Mutating a nanobody against a PIN domain-containing protein

An exposed phenylalanine stood out on one helix of the target, a PIN domain-containing protein. With a second phenylalanine and a nearby proline, it formed a hydrophobic patch bordered by charged residues.

Target sequence: MHSIVLDTSVIVGALRSGQGAGNALLREVAQGNLELLATPALFFEYEEVLKRAEHRIVTAMSEDAVDRFLAALASACRPVEIRYRWRPQLPDANDEMLLEAAVNGQADALVTYNLKHFRTASVRFGLRVMQPGTFLMEMRDG

Starting nanobody: QVQLQESGGGLVQPGGSLRLSCAASGTTISNNLVGWYRQAPGKERELVASIWGPRVTDYAESVEGRFTISRDNVKNTLYLQMNSLKPEDTAMYYCRDMFRRSWGQGTQVTVSS

The predicted pose of the binder on its target:
């Protein structure tokens, strides 16, 4: 079974549009066909971002709907313990959290739209960094 | 109705210890993601310790090695053992479950130098 870390922006996009690849990935996680990895800190970041008014407007979700979504997501998620720390590799602390979760969890891919942010780290850690549509097609072909 | 009740705060001298408790009612805090936040005057709330499932823990760098989070599923209670307390640990401490919509009243920890 494949395992991934999701950038927070992918989750926001998935909740905006039921027809996108991000939403399809969330459905695969819910069905038990795809394993979502997160550290505790990353998951609390999901909550903080999804509850911002700007994001709740575009997803049309109340805070209560966000809580129900996060409860379901957490139950389907594999928690990742941080066993390896290193000096920060990336200027954005949120990107660093994604990298930590992916490397410590031995994820098959980090899924994000911000491929350029991870170019050097991808090579250094041997981490696959892919957009949602690319990963979805690869998962279905393999 | 889900409620989380923080307790165990108090006034302590630097180097001292406190054990905070978070009792849950109306739900079980079993294998969910739960944690402790703190908020000092004039600062934003910060996550200081969390536990997910039976053993996945995480700590803020400022408290690592000094604080220990644990959960007693029989008592449905989350704990934060705070050792080697410093004046900068002075804050209102809150526990949080992912299913909780609002913050409780918290428990005050004051480390007086």
């Amino acid at each position: 079974m494949h395992s991934i870390v999701l950038d927070t922006s992918v989750i926001v996009g998935a909740l905006r549009s039921g027809q996108g690849a991000g939403n399809a990935l969330l459905r695969e996680v819910a069905q038990g066909n795809l394993e979502l990895l997160a550290t505790p800190a990353l998951f609390f970041e999901y909550e903080e971002v999804l509850k911002r008014a700007e994001h709740r407007i575009v997803t049309a979700m109340s805070e209560d709907a966000v809580d129900r979504f996060l409860a379901a997501l957490a139950s389907a998620c594999r928690p990742v313990e941080i066993r390896y720390r290193w000096r920060p590799q990336l200027p954005d602390a949120n990107d660093e959290m994604l990298l930590e979760a992916a490397v410590n969890g031995q994820a098959d891919a980090l899924v994000t739209y911000n491929l350029k942010h991870f170019r050097t780290a991808s090579v250094r850690f041997g981490l696959r960094v892919m957009q949602p549509g690319t990963f979805l097609m690869e998962m279905r072909d393999g | 109705q889900v409620q989380l009740q923080e307790s165990g705060g108090g006034l302590v001298q630097p180097g001292g210890s406190l054990r905070l408790s978070c009792a849950a009612s109306g739900t079980t805090i079993s294998n969910n993601l739960v944690g402790w936040y703190r908020q000092a005057p004039g600062k934003e709330r910060e996550l200081v310790a969390s536990i997910w499932g039976p053993r996945v823990t995480d700590y803020a760098e400022s408290v690592e090695g000094r604080f220990t989070i644990s959960r007693d599923n029989v008592k449905n209670t989350l704990y934060l053992q705070m050792n080697s307390l410093k004046p900068e640990d002075t804050a209102m401490y809150y526990c949080r479950d992912m299913f909780r919509r609002s913050w409780g009243q918290g428990t005050q920890v004051t480390v007086s130098s």

Each mutation's effect was inferred from a modelled interface, so structures and outcomes alike were computed, not measured. Numbering ran sequentially along each chain rather than by an antibody scheme. Every mutant was made from, and compared with, the best binder so far, called the template.

1. The interface after L33Y/S50T was predicted to be less stable. In the template, Leu33 of CDR1 lay against the target's Pro40, Phe43 and Phe44, the hydrophobic patch, while Ser50 of CDR2 touched Phe44. The mutant could not be placed reliably, so its contacts were unknown. Both side chains had grown and may have crowded the patch. Neither mutation was kept.

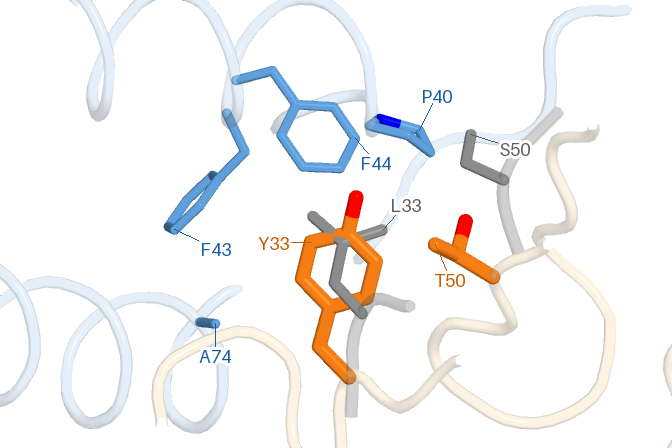
L33Y/S50T, with old side chains gray, new ones orange and the target's Pro40, Phe43, Phe44 and Ala74 blue. Dashes in these pictures mark polar contacts in a single prediction; the discussion ignores those that don't recur across predictions.

2. For D58N/M98I, binding was expected to fall sharply. The binder's Asp58, in CDR2, had rested on target Pro40 and formed a salt bridge with Arg85, while Met98 in CDR3 had covered target Phe43, Phe44 and Glu47. One mutation removed a charge and the other stiffened a side chain, but with no dependable structure their effects could not be separated. The template stayed.

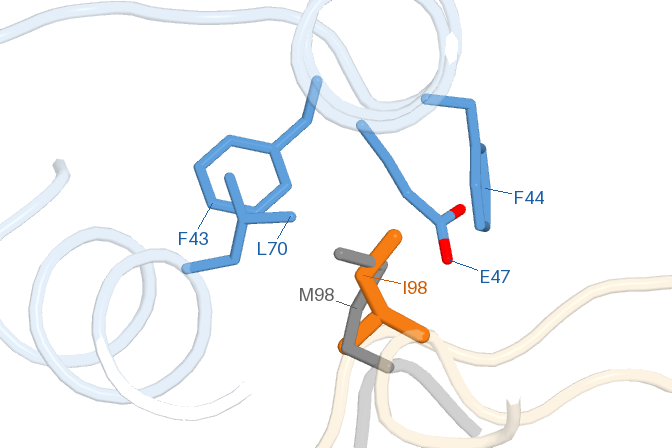
M98I beside the target's Phe43, Phe44, Glu47 and Leu70.

3. Carrying L33R/Y59H, the binder was predicted to attach much less firmly. Its Tyr59, in CDR2, had only grazed target Arg85, whereas its Leu33 had sat on the hydrophobic patch. The cost of burying arginine's charge there was a plausible cause, although the new binding geometry was uncertain and Y59H could have contributed. Both were dropped.

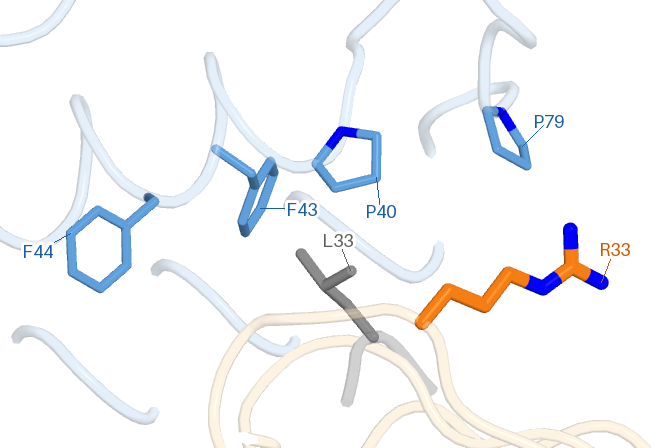
L33R with the target's Pro40, Phe43, Phe44 and Pro79.

4. Following L33I, computed binding was essentially unaltered. Isoleucine met the target's Pro40, Phe43 and Phe44 just as leucine had, and the binder's framework Leu47 picked up a contact with target Ala41. The patch apparently accepted either shape of an equally large aliphatic side chain. With no clear gain, the template kept Leu33.

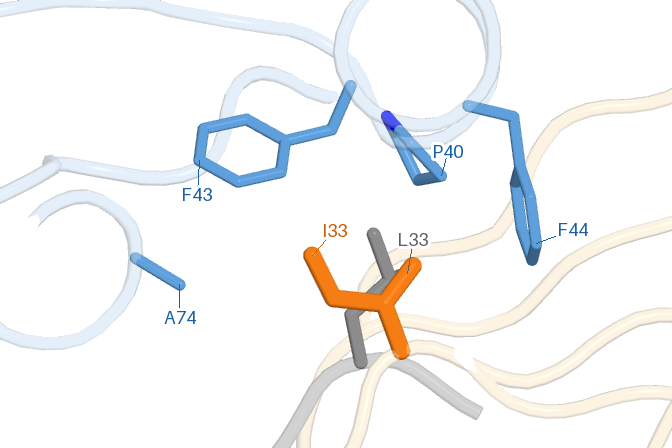
L33I near the target's Pro40, Phe43, Phe44 and Ala74.

5. Judged against the template, the S50T mutant's predicted hold was looser. The binder's Ser50 had fitted against target Phe44, and threonine left the complex without a trustworthy arrangement, perhaps because its extra methyl group had no room beside the ring. S50T was discarded. Since it was unfavorable alone, the first mutant said little about tyrosine at binder position 33.

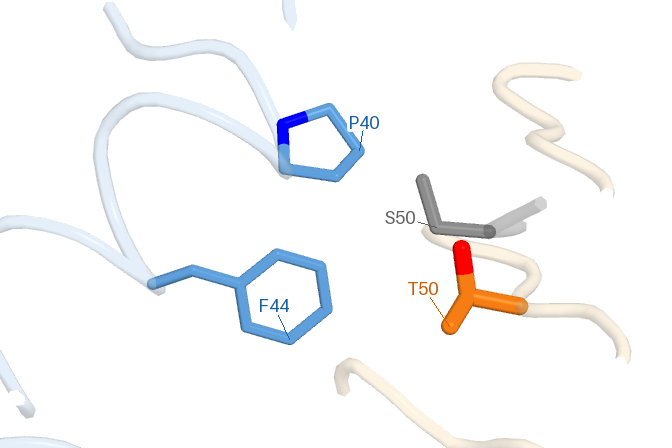
S50T next to the target's Pro40 and Phe44.

6. After S50V/V56M, the binder was expected to bind far more loosely. Its Val56, in CDR2, had nestled among target Pro40, Pro79 and Glu81, and the new contacts could not be established. Valine at binder position 50 branches at the beta carbon as threonine does, so it may likewise have crowded target Phe44, and the longer methionine may also have fitted poorly. The template was retained.

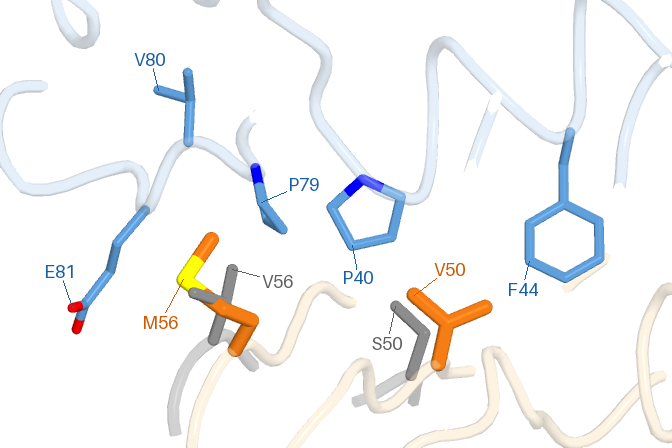
S50V/V56M among the target's Pro40, Phe44, Pro79, Val80 and Glu81.

7. The modelled interface after W52Y/R96K was much less stable. Trp52 in CDR2 had spread across the target's Ala38, Thr39, Pro40, Phe43, Ala74, Cys77 and Pro79, and Arg96 in CDR3 had paired with target Glu47. No convincing complex emerged. Tyrosine offers less surface and lysine less reach, so either seemingly conservative change could have been costly. Neither was carried forward.

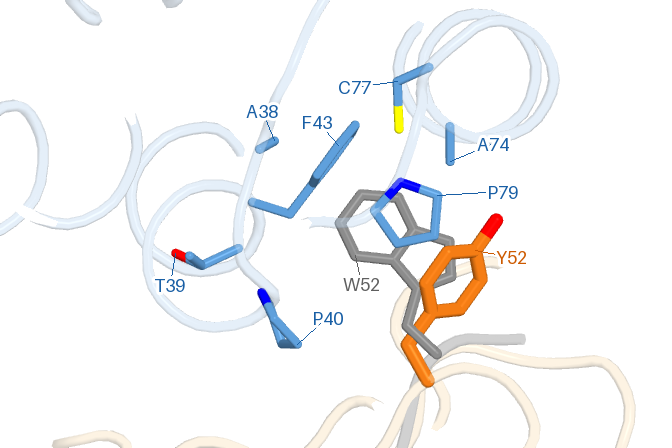
W52Y with target residues including Pro40, Phe43, Cys77 and Pro79.

8. For Y59D/R96L, binding was expected to fall. Leucine removed the positive charge that binder Arg96 had held near target Lys51, but it also gave up the salt bridge to Glu47, possibly a poor trade. The mutant's placement was unresolved, as was the effect of replacing binder Tyr59 near target Arg85. The template stood.

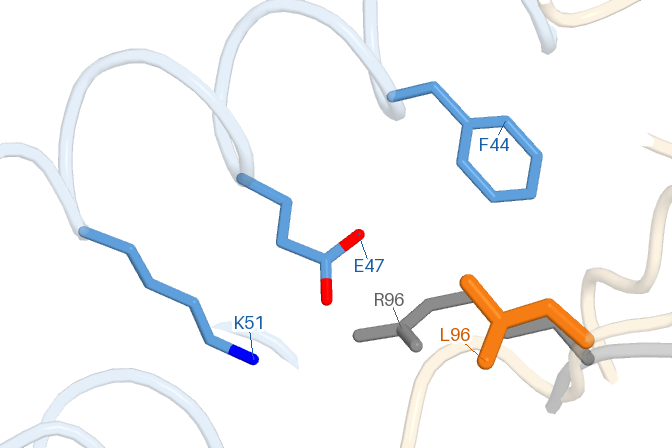
R96L beside the target's Phe44, Glu47 and Lys51.

9. Carrying P54E/R100S, the binder was predicted to attach more firmly. Position 54 in CDR2 made no lasting contact before or after. In CDR3, Arg100 had made none either, and Ser100 merely brushed target Glu47 and Lys51. Elsewhere, binder Leu47 reached target Ala41 and binder Phe99 reached target Asp67, while the binder's Tyr37 and Met98 left target Phe44 and its Arg101 neared the like-charged target Lys51. These mixed shifts did not explain the gain. This mutant became the template.

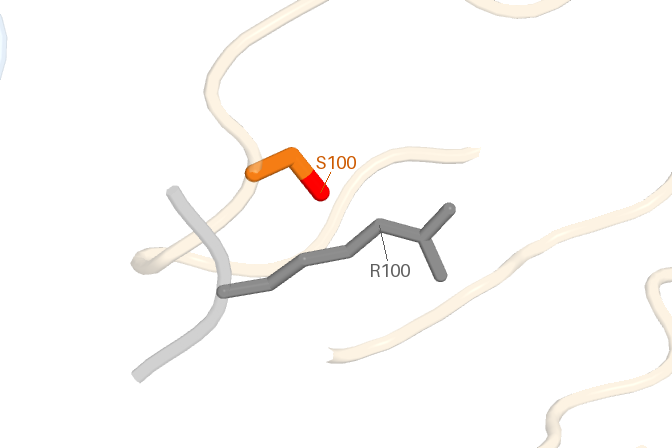
R100S, with no target residue close enough to be drawn.

10. Following V56P/S100K, predicted binding was greatly reduced. Proline may have distorted CDR2 where Val56 had met target Pro40, Pro79 and Glu81, and lysine returned a positive charge to a position near target Lys51. Without a reliable structure, both explanations remained guesses. The mutations were set aside.

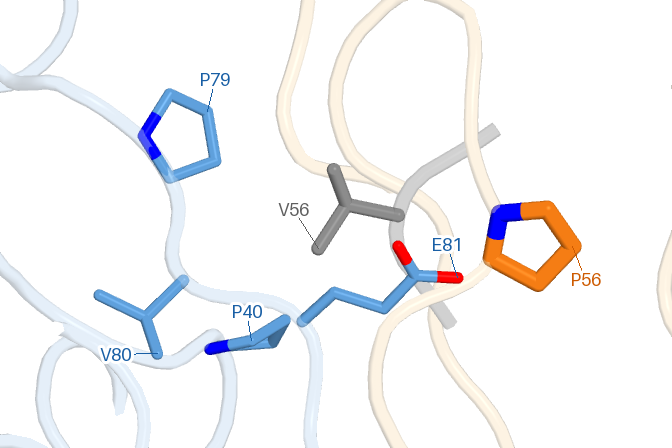
V56P near the target's Pro40, Pro79, Val80 and Glu81.

11. Judged against the template, the F99N mutant's computed hold was far firmer. Phe99 in CDR3 had leaned on target Asp67 and Ala71, whereas Asn99 formed a hydrogen bond to target Ser75. The binder also resettled: its Arg55 and Arg96 gained salt bridges to target Glu81 and Asp67 respectively, and its Val56 reached target Val80. In exchange, binder Leu33 left target Pro40, binder Leu47 left target Ala41, and binder Asp58 lost its bridge to target Arg85. A smaller, polar side chain apparently allowed a better overall fit. F99N joined the template.

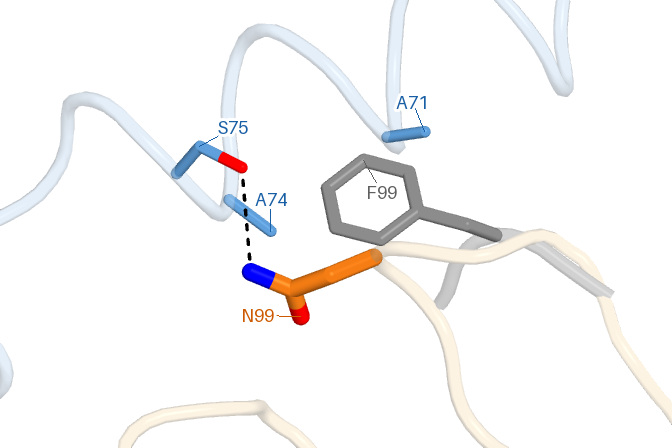
F99N with the target's Ala71, Ala74 and Ser75, the old binder laid onto the new pose.

12. After G53R/N99S, the binder was predicted to bind much more loosely. Gly53 in CDR2 had scarcely met target Pro79, whereas Arg53 lay against it and hydrogen-bonded to the target backbone at Ala74, Ser75 and Cys77. Binder Ser99, however, lost the bond to Ser75 and only skimmed target Asp67. The recently gained salt bridges to Glu81 and Asp67 vanished, although binder Glu64 found target Arg85 and some hydrophobic contacts returned. The new contacts apparently did not repay the losses, and the template was unchanged.

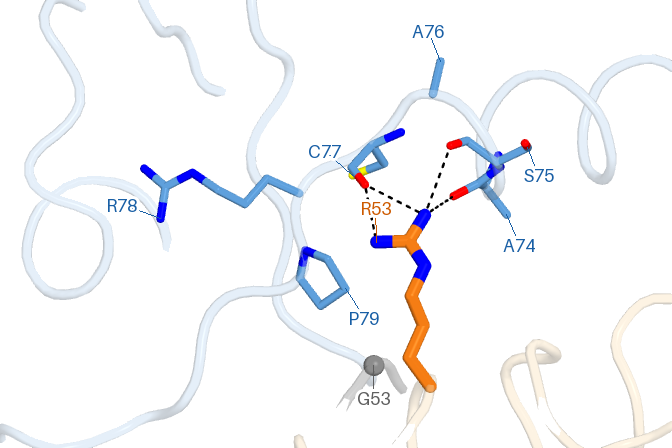
G53R alongside the target's stretch from Ala74 to Pro79.

13. The interface after V34L/M98I was predicted to be more stable. Position 34 in CDR1 had no persistent target contact with either side chain, and binder Ile98 lay on target Phe43 and Phe44, as Met98 did in this template. The contacts therefore left the gain unexplained, though subtler packing changes were possible. Both mutations entered the template. The result cast suspicion on D58N in the second mutant, although that mutant had a different background.

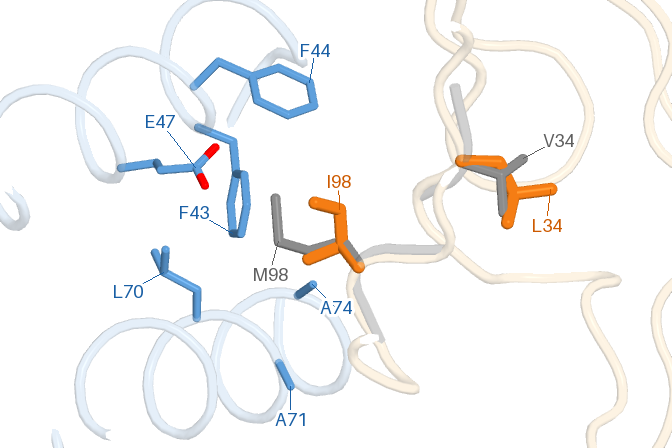
V34L/M98I with target residues including Phe43, Phe44, Glu47 and Leu70.

14. For L33S/R101E, binding was expected to fall steeply. Arg101 in CDR3 had formed a salt bridge with target Asp64 and lain along Asp67, Arg68 and Ala71. Glutamate might have suited target Arg68, but it would have faced both aspartates, while serine at binder position 33 offered little to target Phe43 and Phe44. The mutant had no well-defined position on the target and was dropped.

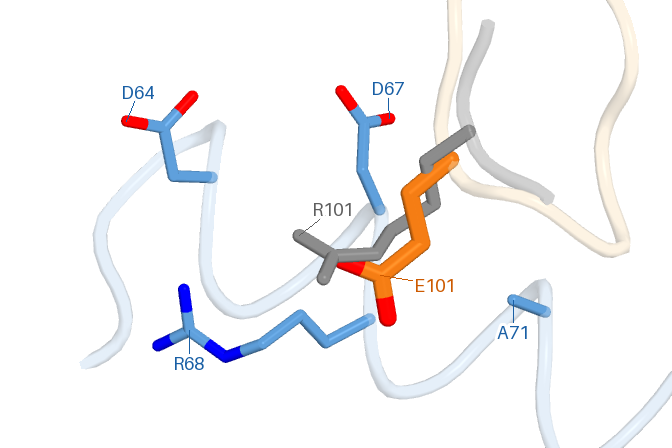
R101E beside the target's Asp64, Asp67, Arg68 and Ala71.

15. Carrying L33V/R101D, the binder was predicted to attach far less firmly. Again its contacts could not be assigned. Valine preserved hydrophobicity but shortened the reach toward the target's phenylalanines, and aspartate risked repulsion from target Asp64 and Asp67. Neither mutation was tested alone, and neither was kept.

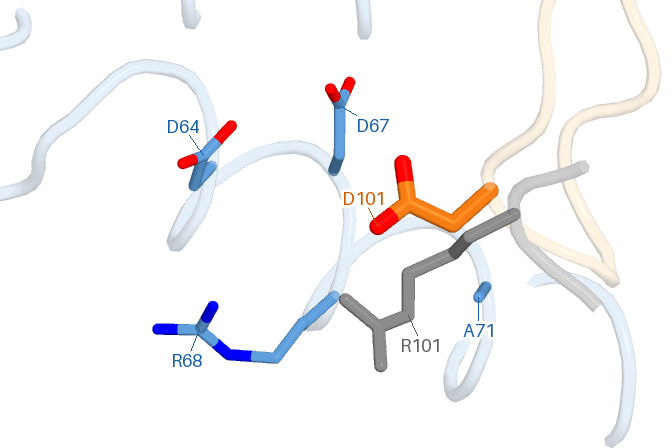
R101D beside the target's Asp64, Asp67, Arg68 and Ala71.

The best design was the thirteenth mutant, which carried V34L/P54E/M98I/F99N/R100S and was predicted to bind far better than the starting nanobody.

Final sequence: QVQLQESGGGLVQPGGSLRLSCAASGTTISNNLLGWYRQAPGKERELVASIWGERVTDYAESVEGRFTISRDNVKNTLYLQMNSLKPEDTAMYYCRDINSRSWGQGTQVTVSS

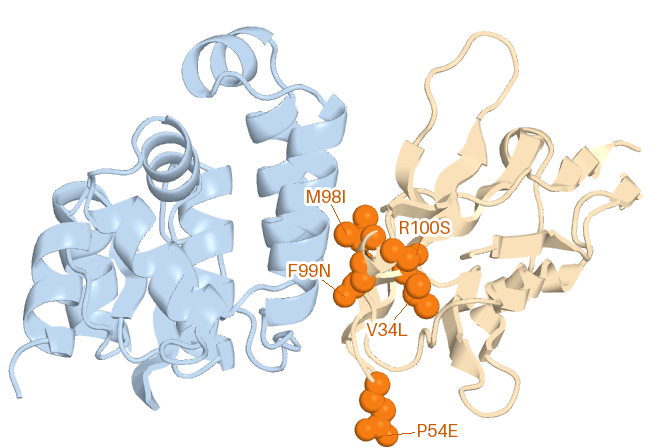
The whole final complex, with the target pale blue, the binder pale orange and side chains that differ from the start as orange spheres.

The predictions favored a binder with a hydrophobic center and a polar rim. At the center, aliphatic side chains at binder positions 33 and 98 covered target Phe43 and Phe44, with leucine and isoleucine about equal at 33. A small serine at 50 fitted beside target Phe44, while the binder's broad Trp52 and compact Val56 covered the surface around target Pro40 and Pro79. At the rim, binder Asn99, the only improvement traced to a single mutation, bonded to target Ser75, and binder Arg96 and Arg101 met the target's acidic Glu47, Asp67 and Asp64.

The predictions disfavored beta-branching at binder position 50. Less certainly, because the mutations came in pairs, they argued against charged or smaller residues at 33, replacing Trp52, Val56, Asp58, Arg96 or Asn99, and placing an acid at 101.